# Design review: a minibinder against a PPOX class F420-dependent protein

The target is a PPOX class F420-dependent protein, or possibly one domain of it.

Target sequence: MPRNYATADQVDLAQLLEFVTPRHRMVLTTFRADGRPQSSPVTGGVYDGKLVISTYPQRAKAANVRRSGTASVVVLSDDFNGPYVQVDGDAEVIDLPEAVEALVDYYRAIAGEHPDWDEYRQAMRDQGKCLIRVTPTRWGPVATGGFPPVDDPWGSPQRSEGEGRG

Starting binder, 89 residues: MDEEYIKRLLDESEEMLKSNASEKEVKEFLEILKVEIKELSAELEAMFTGKLGKDPEKMEKLRSYIKQLSRFFTRIAREKLMGGDKDGN

Modelled complex:
Amino acid sequence: MPRNYATADQVDLAQLLEFVTPRHRMVLTTFRADGRPQSSPVTGGVYDGKLVISTYPQRAKAANVRRSGTASVVVLSDDFNGPYVQVDGDAEVIDLPEAVEALVDYYRAIAGEHPDWDEYRQAMRDQGKCLIRVTPTRWGPVATGGFPPVDDPWGSPQRSEGEGRG
Amino acid sequence: MDEEYIKRLLDESEEMLKSNASEKEVKEFLEILKVEIKELSAELEAMFTGKLGKDPEKMEKLRSYIKQLSRFFTRIAREKLMGGDKDGN
């Protein structure tokens, strides 16, 4: 008998950030010129209350963010069956030279202290990296997937959603 | 400064980049690199501040090894832990 029912816990901004901060496996969704989504797995972190992802200025996700100014991020647990949250927000691309310090913040948020920050900064310049930064404006509940609630197993589609303001 | 150990770490860094090591193994190796980079940096600083006798040849070797190990640290962290920036088009 299955016992894994879908769950949904509504969270405020502080609880959202507490959930997201230790979690670095994400799916970033950006929007093409015609509005269709483009999704990709990314490694991200949280800095100054915002989601941060490194990329290259020539990548489609960067072009999409420059055009739309928005992005959506699903923040995953390391366990595939663990809880997740979707975060929608305003998004921007930070380019070099300003990106250098933003990329230091990105690294620190994900991996902690680098033993040689001067080398890291130079590597980021040499690679031509940029940063996507997403400011949360809405988010769903912290949720797990599972079977629909027992009280309506044959009926209407089940829905679970929360909304917060940052 | 233990030059043979440093050269072994440089070789292991090359192997790490080619390997299918687990995230745990990568993090453990990065900690080993971090410790050695910090120890070499402390030795170089002691020479600058006069706590150790100056030896320009040894100081240049220290700078070179610190740079090489730091470059590997950055590459390994990027390629093995932070490689999730994938372009979908």

The site spans the target's E113 to D116 loop, the helices flanking it, and nearby strands and loops around P41 and R59. The binder meets it with helix 2, helix 3 and a C-terminal tail. Structures and binding changes alike come from a model's prediction of each variant's interface, not from measurement.

Each round makes one edit to the best design so far, and the edit is carried forward only if the variant ranks higher.

## The helices at the target's H114 loop

Round 1 makes K34Y in helix 2, and predicted binding is far weaker. The lysine hydrogen-bonds to the backbone of target E113 and rests against P115. A rigid ring probably cannot reproduce that reach, though the variant yields no reliable pose to inspect.

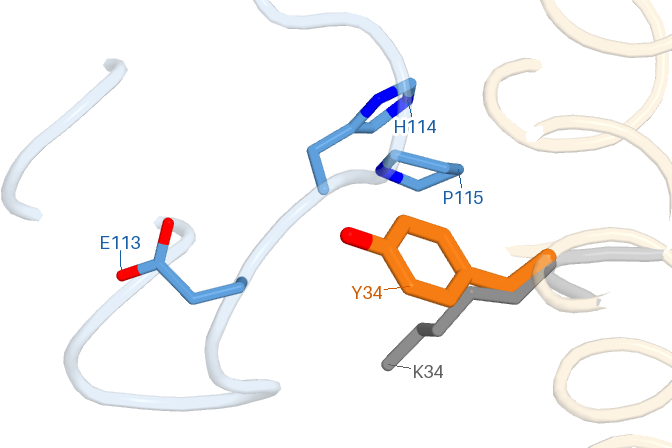
K34Y overlaid on the earlier pose, with the old side chain gray, the new one orange and target E113, H114 and P115 blue. These views use one predicted model apiece and draw its polar contacts as dashes; the text follows the consensus of the predictions, so the two can differ.

In round 2, T74K in helix 3 ranks far lower. The threonine forms a hydrogen bond with target H114. Lysine likely loses that bond and is too long for the space, and the model no longer places the binder with confidence.

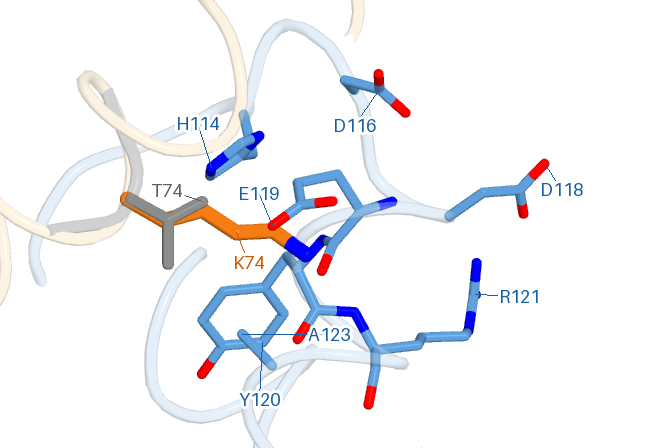
T74K overlaid on the earlier pose, near target H114, D116, E119 and Y120.

## The tail near target K61

Round 3 tries D85L in the tail, which comes out far behind in the prediction. The aspartate makes a salt bridge with target K61 and a hydrogen bond to T55, while its backbone bonds to R59. Leucine can supply neither side-chain interaction, which may be why the binding mode becomes uncertain.

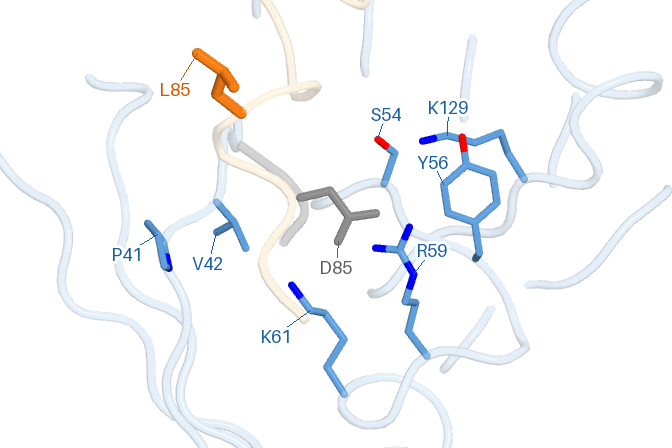
D85L overlaid on the earlier pose, near target Y56, R59 and K61.

## Helix 3 against target H114 and P115

Round 4, F73Y, leaves predicted binding about the same and is not kept. Tyrosine lies against target H114 and P115 just as phenylalanine does, and its hydroxyl appears to add nothing.

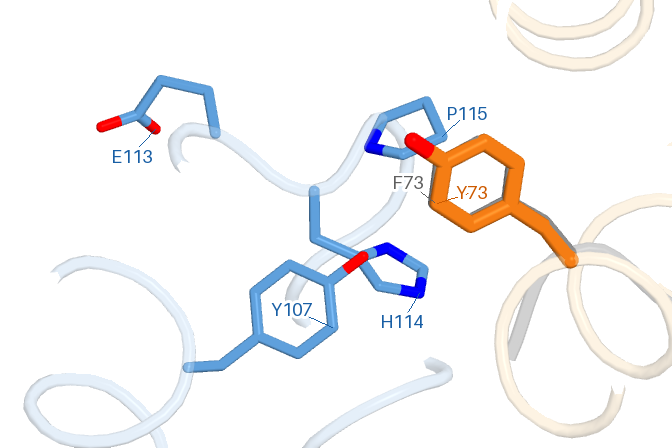
F73Y beside target Y107, E113, H114 and P115.

With F73W in round 5, the design is predicted to bind far more weakly. No dependable pose remains. The larger indole may not fit where the single ring meets target H114 and P115.

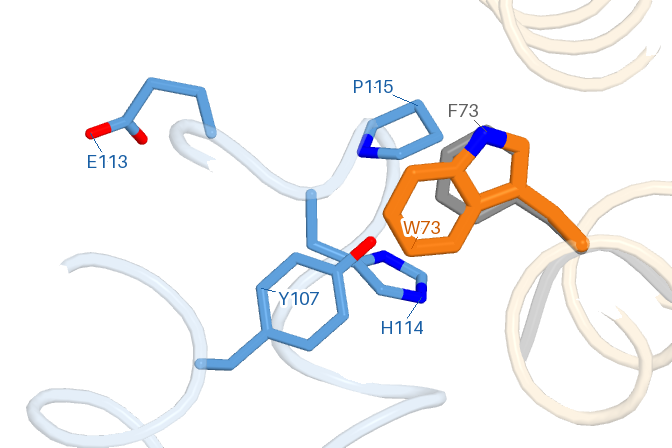
F73W overlaid on the earlier pose, beside target Y107, H114 and P115.

Round 6 tests F73H, and it ranks far lower, without a settled pose. Histidine is aromatic but smaller and more polar, so the packing against target H114 and P115 seems to need more than a flat ring.

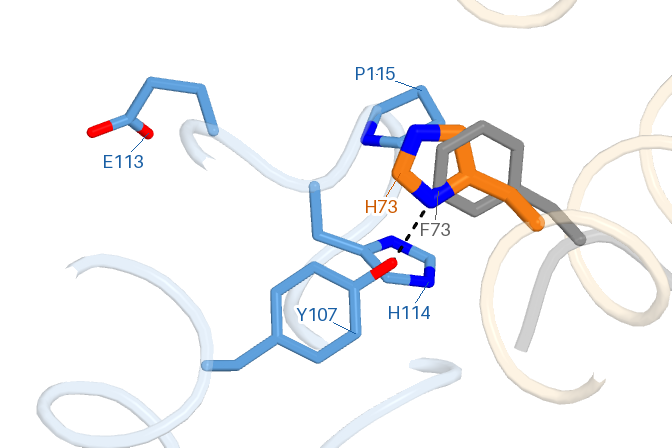
F73H beside target Y107, E113, H114 and P115.

## The tail near target R59 and P41

In round 7, D87N comes out ahead in the prediction and is carried forward. The aspartate lies against target R59 in a salt bridge, whereas the asparagine only grazes P41. Elsewhere, the backbone of binder G88 gains a hydrogen bond to target R59, and binder M82 gains contact with target Y106. Removing the charge may free the tail to settle differently, so a salt bridge is not always worth preserving.

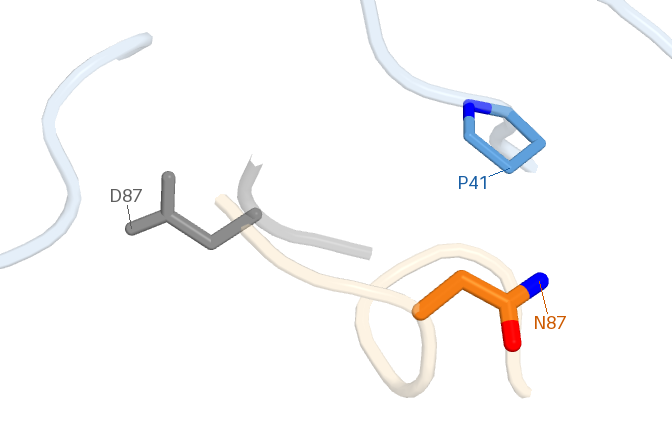
D87N near target P41, with the old binder overlaid on the new pose.

## Along helix 3

Round 8 introduces L81R, and predicted binding is much weaker. The leucine has no consistent target contact, so lost contacts do not explain the result or the uncertain pose. A long, charged side chain might disturb the end of the helix.

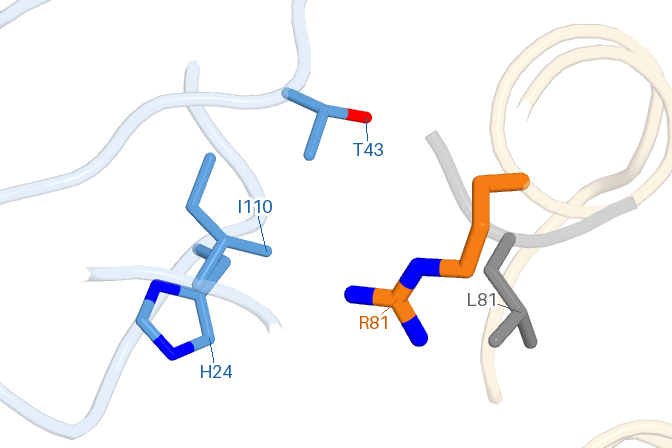
L81R overlaid on the earlier pose, near target H24, T43 and I110.

R71Y, in round 9, falls far behind in the prediction. The arginine rests against target E119, and with tyrosine the binder has no trustworthy placement. A flexible, positive side chain plausibly suits this acidic neighbor, although no salt bridge is modelled.

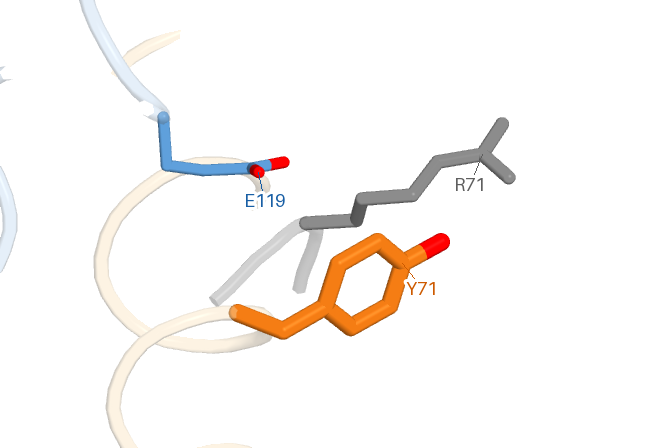
R71Y beside target E119.

## The tail and helix 2

Round 10 makes D85H, which ranks higher and joins D87N in the best design so far. By now the aspartate only brushes target Y56 and R59, so it has less to lose than in round 3. Histidine makes no lasting contact, but binder G88 trades its bond to target R59 for a backbone-to-backbone hydrogen bond with P41. The benefit therefore looks indirect, arising from the shape of the tail.

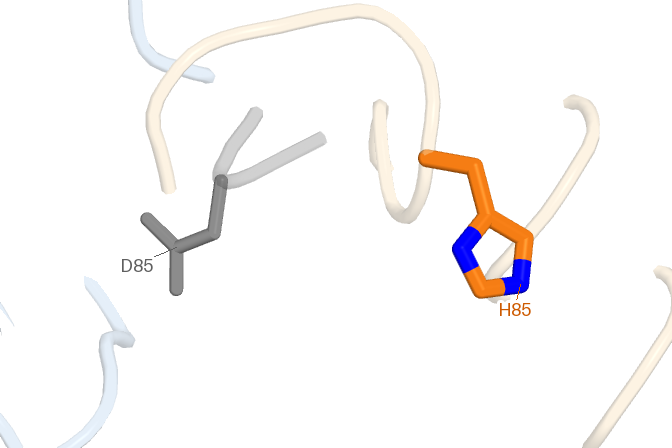
D85H with the old binder overlaid on the new pose and no target residue close enough to draw.

Round 11 applies K34Y to this updated design, and predicted binding is far weaker. The lysine still holds the backbone of target E113 and touches P115, and tyrosine again leaves the pose unresolved. The tail edits apparently do not make this contact dispensable.

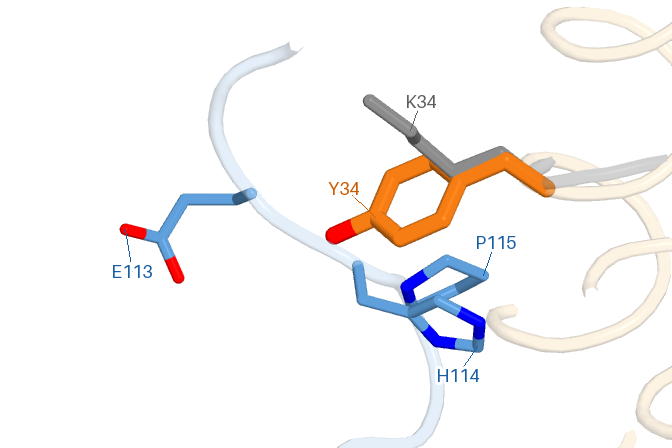
K34Y overlaid on the earlier pose, beside target E113, H114 and P115.

In round 12, N89L at the binder's C-terminus ranks far lower. The asparagine, which initially lies on target A60, now sits against V42 and hydrogen-bonds to the backbones of T43 and S54, while its own backbone bonds to R59. Leucine is similar in size but has no amide to satisfy those strands, a likely reason that no clear pose emerges.

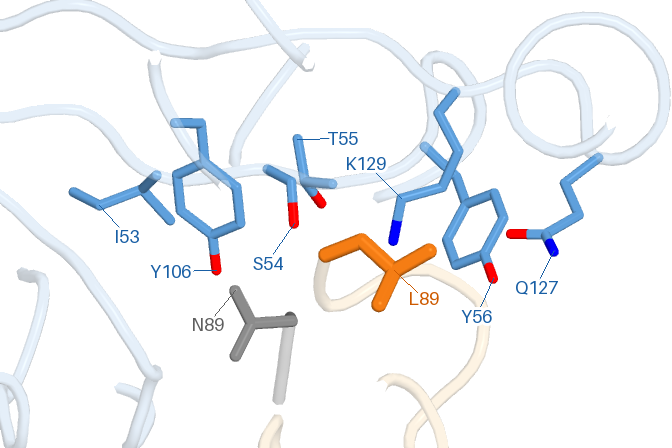
N89L overlaid on the earlier pose, near target I53, S54, T55 and Y106.

## Helix 3 near target Y107

Round 13 tries A77H, and the variant is predicted to bind far more weakly. The alanine's methyl group sits against target Y107. An imidazole probably crowds this close approach, and the binder's placement becomes unreliable.

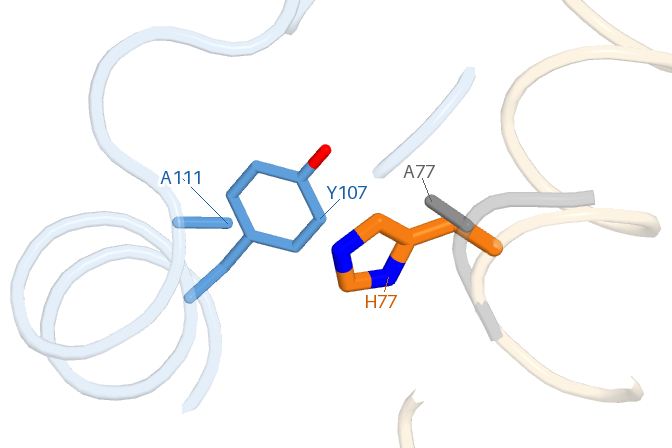
A77H beside target Y107 and A111.

F73L, in round 14, comes out far behind in the prediction, with no firm pose. Leucine is hydrophobic but offers target H114 and P115 no flat face. Taken with tyrosine, tryptophan and histidine, this suggests that the position needs a single six-membered aromatic ring.

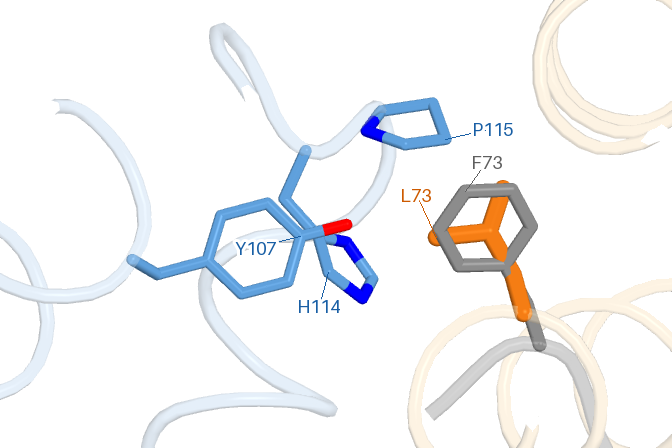
F73L beside target Y107, H114 and P115.

## The tail's tip at the target's strands

Round 15 makes N89S, and predicted binding is much weaker. Serine is polar, but probably too short to bridge the backbones of target T43 and S54 as asparagine does, and the pose is in doubt. Alongside N89L, this implies that both reach and hydrogen bonding matter.

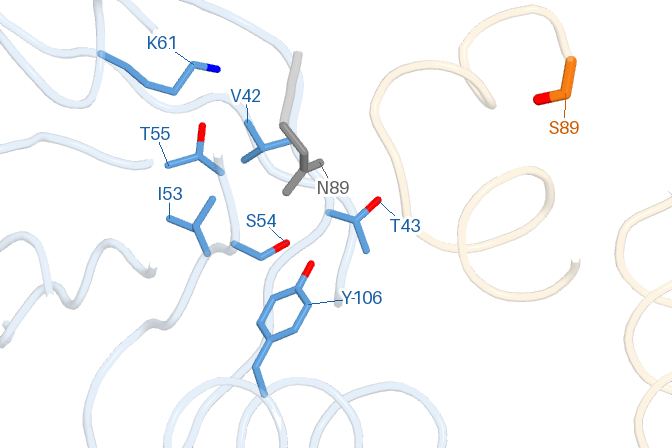
N89S overlaid on the earlier pose, near target V42, T43, S54 and Y106.

## Helix 3 against target E119 and Q127

In round 16, R71P ranks far lower and gives no credible pose. Proline removes the arginine that meets target E119, and it lacks the backbone NH that a helix relies on. Since tyrosine also fares poorly here, helix distortion may be only part of the cause.

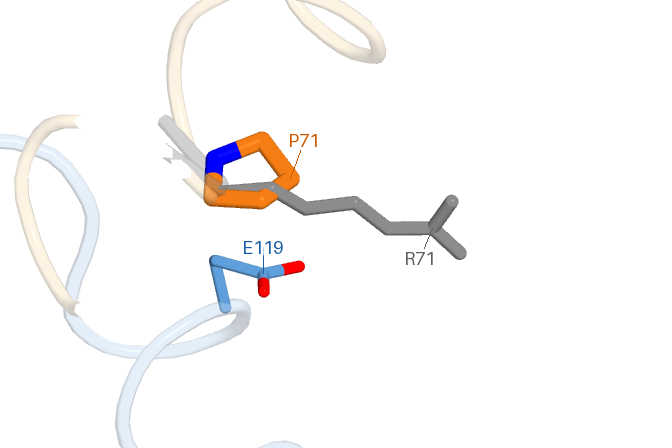
R71P overlaid on the earlier pose, beside target E119.

With R78Q in round 17, the design is predicted to bind far more tightly, and the edit is kept. The arginine hydrogen-bonds to target Y56 and Q127 and leans on Q127, but it also brings its positive charge close to K129. Glutamine retains only the hydrogen bond to Q127. Relief of the charge repulsion appears to outweigh the contacts given up.

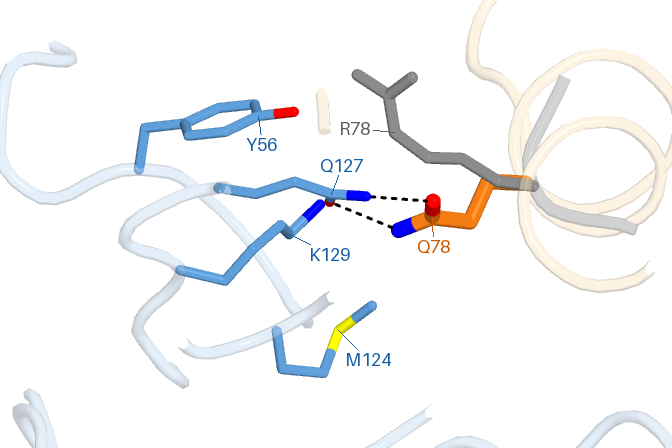
R78Q beside target Y56, M124, Q127 and K129.

## The whole interface

The best design overall carries D87N, D85H and R78Q, and its predicted binding is far stronger than that of the start.

Final sequence: MDEEYIKRLLDESEEMLKSNASEKEVKEFLEILKVEIKELSAELEAMFTGKLGKDPEKMEKLRSYIKQLSRFFTRIAQEKLMGGHKNGN

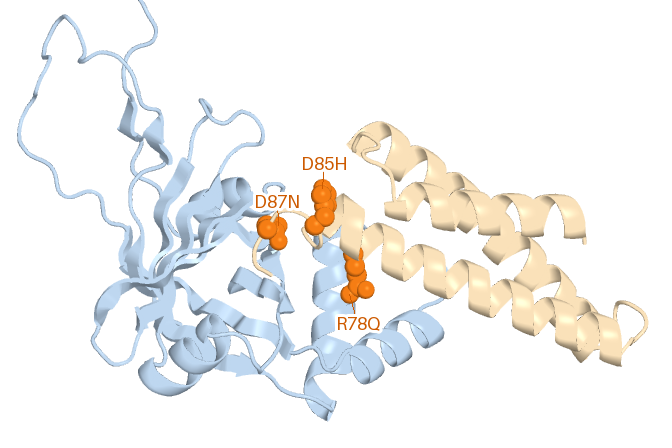
The final complex, with the target pale blue, the binder pale orange and the side chains that differ from the start as orange spheres.

The predictions favor a close fit around the target's H114 loop: lysine at binder position 34 to reach the backbone of target E113, phenylalanine or tyrosine at 73 against H114 and P115, and a compact threonine at 74, which in the final model bonds to H114 and E119. Elsewhere on helix 3, they favor arginine at 71 beside target E119, a small residue at 77 against Y107, leucine over arginine at 81, and a neutral hydrogen-bonding side chain at 78 for Q127.

In the tail, they favor neutral amides against the target's strands. In the final model, binder N87 lies on target P41 and V42 and bonds to T43, binder G88 pairs with the backbone of P41, and binder N89 bonds to T43, S54, R59 and Y106. With N87 present, histidine is preferred to aspartate at binder position 85.

The predictions argue against positive charge near target K129, added bulk at binder positions 74 and 77, tyrosine at 34 or 71, proline at 71, tryptophan, histidine or leucine at 73, and loss of the amide at 89. Leucine at 85 is also disfavored, though it is tested only in the starting tail.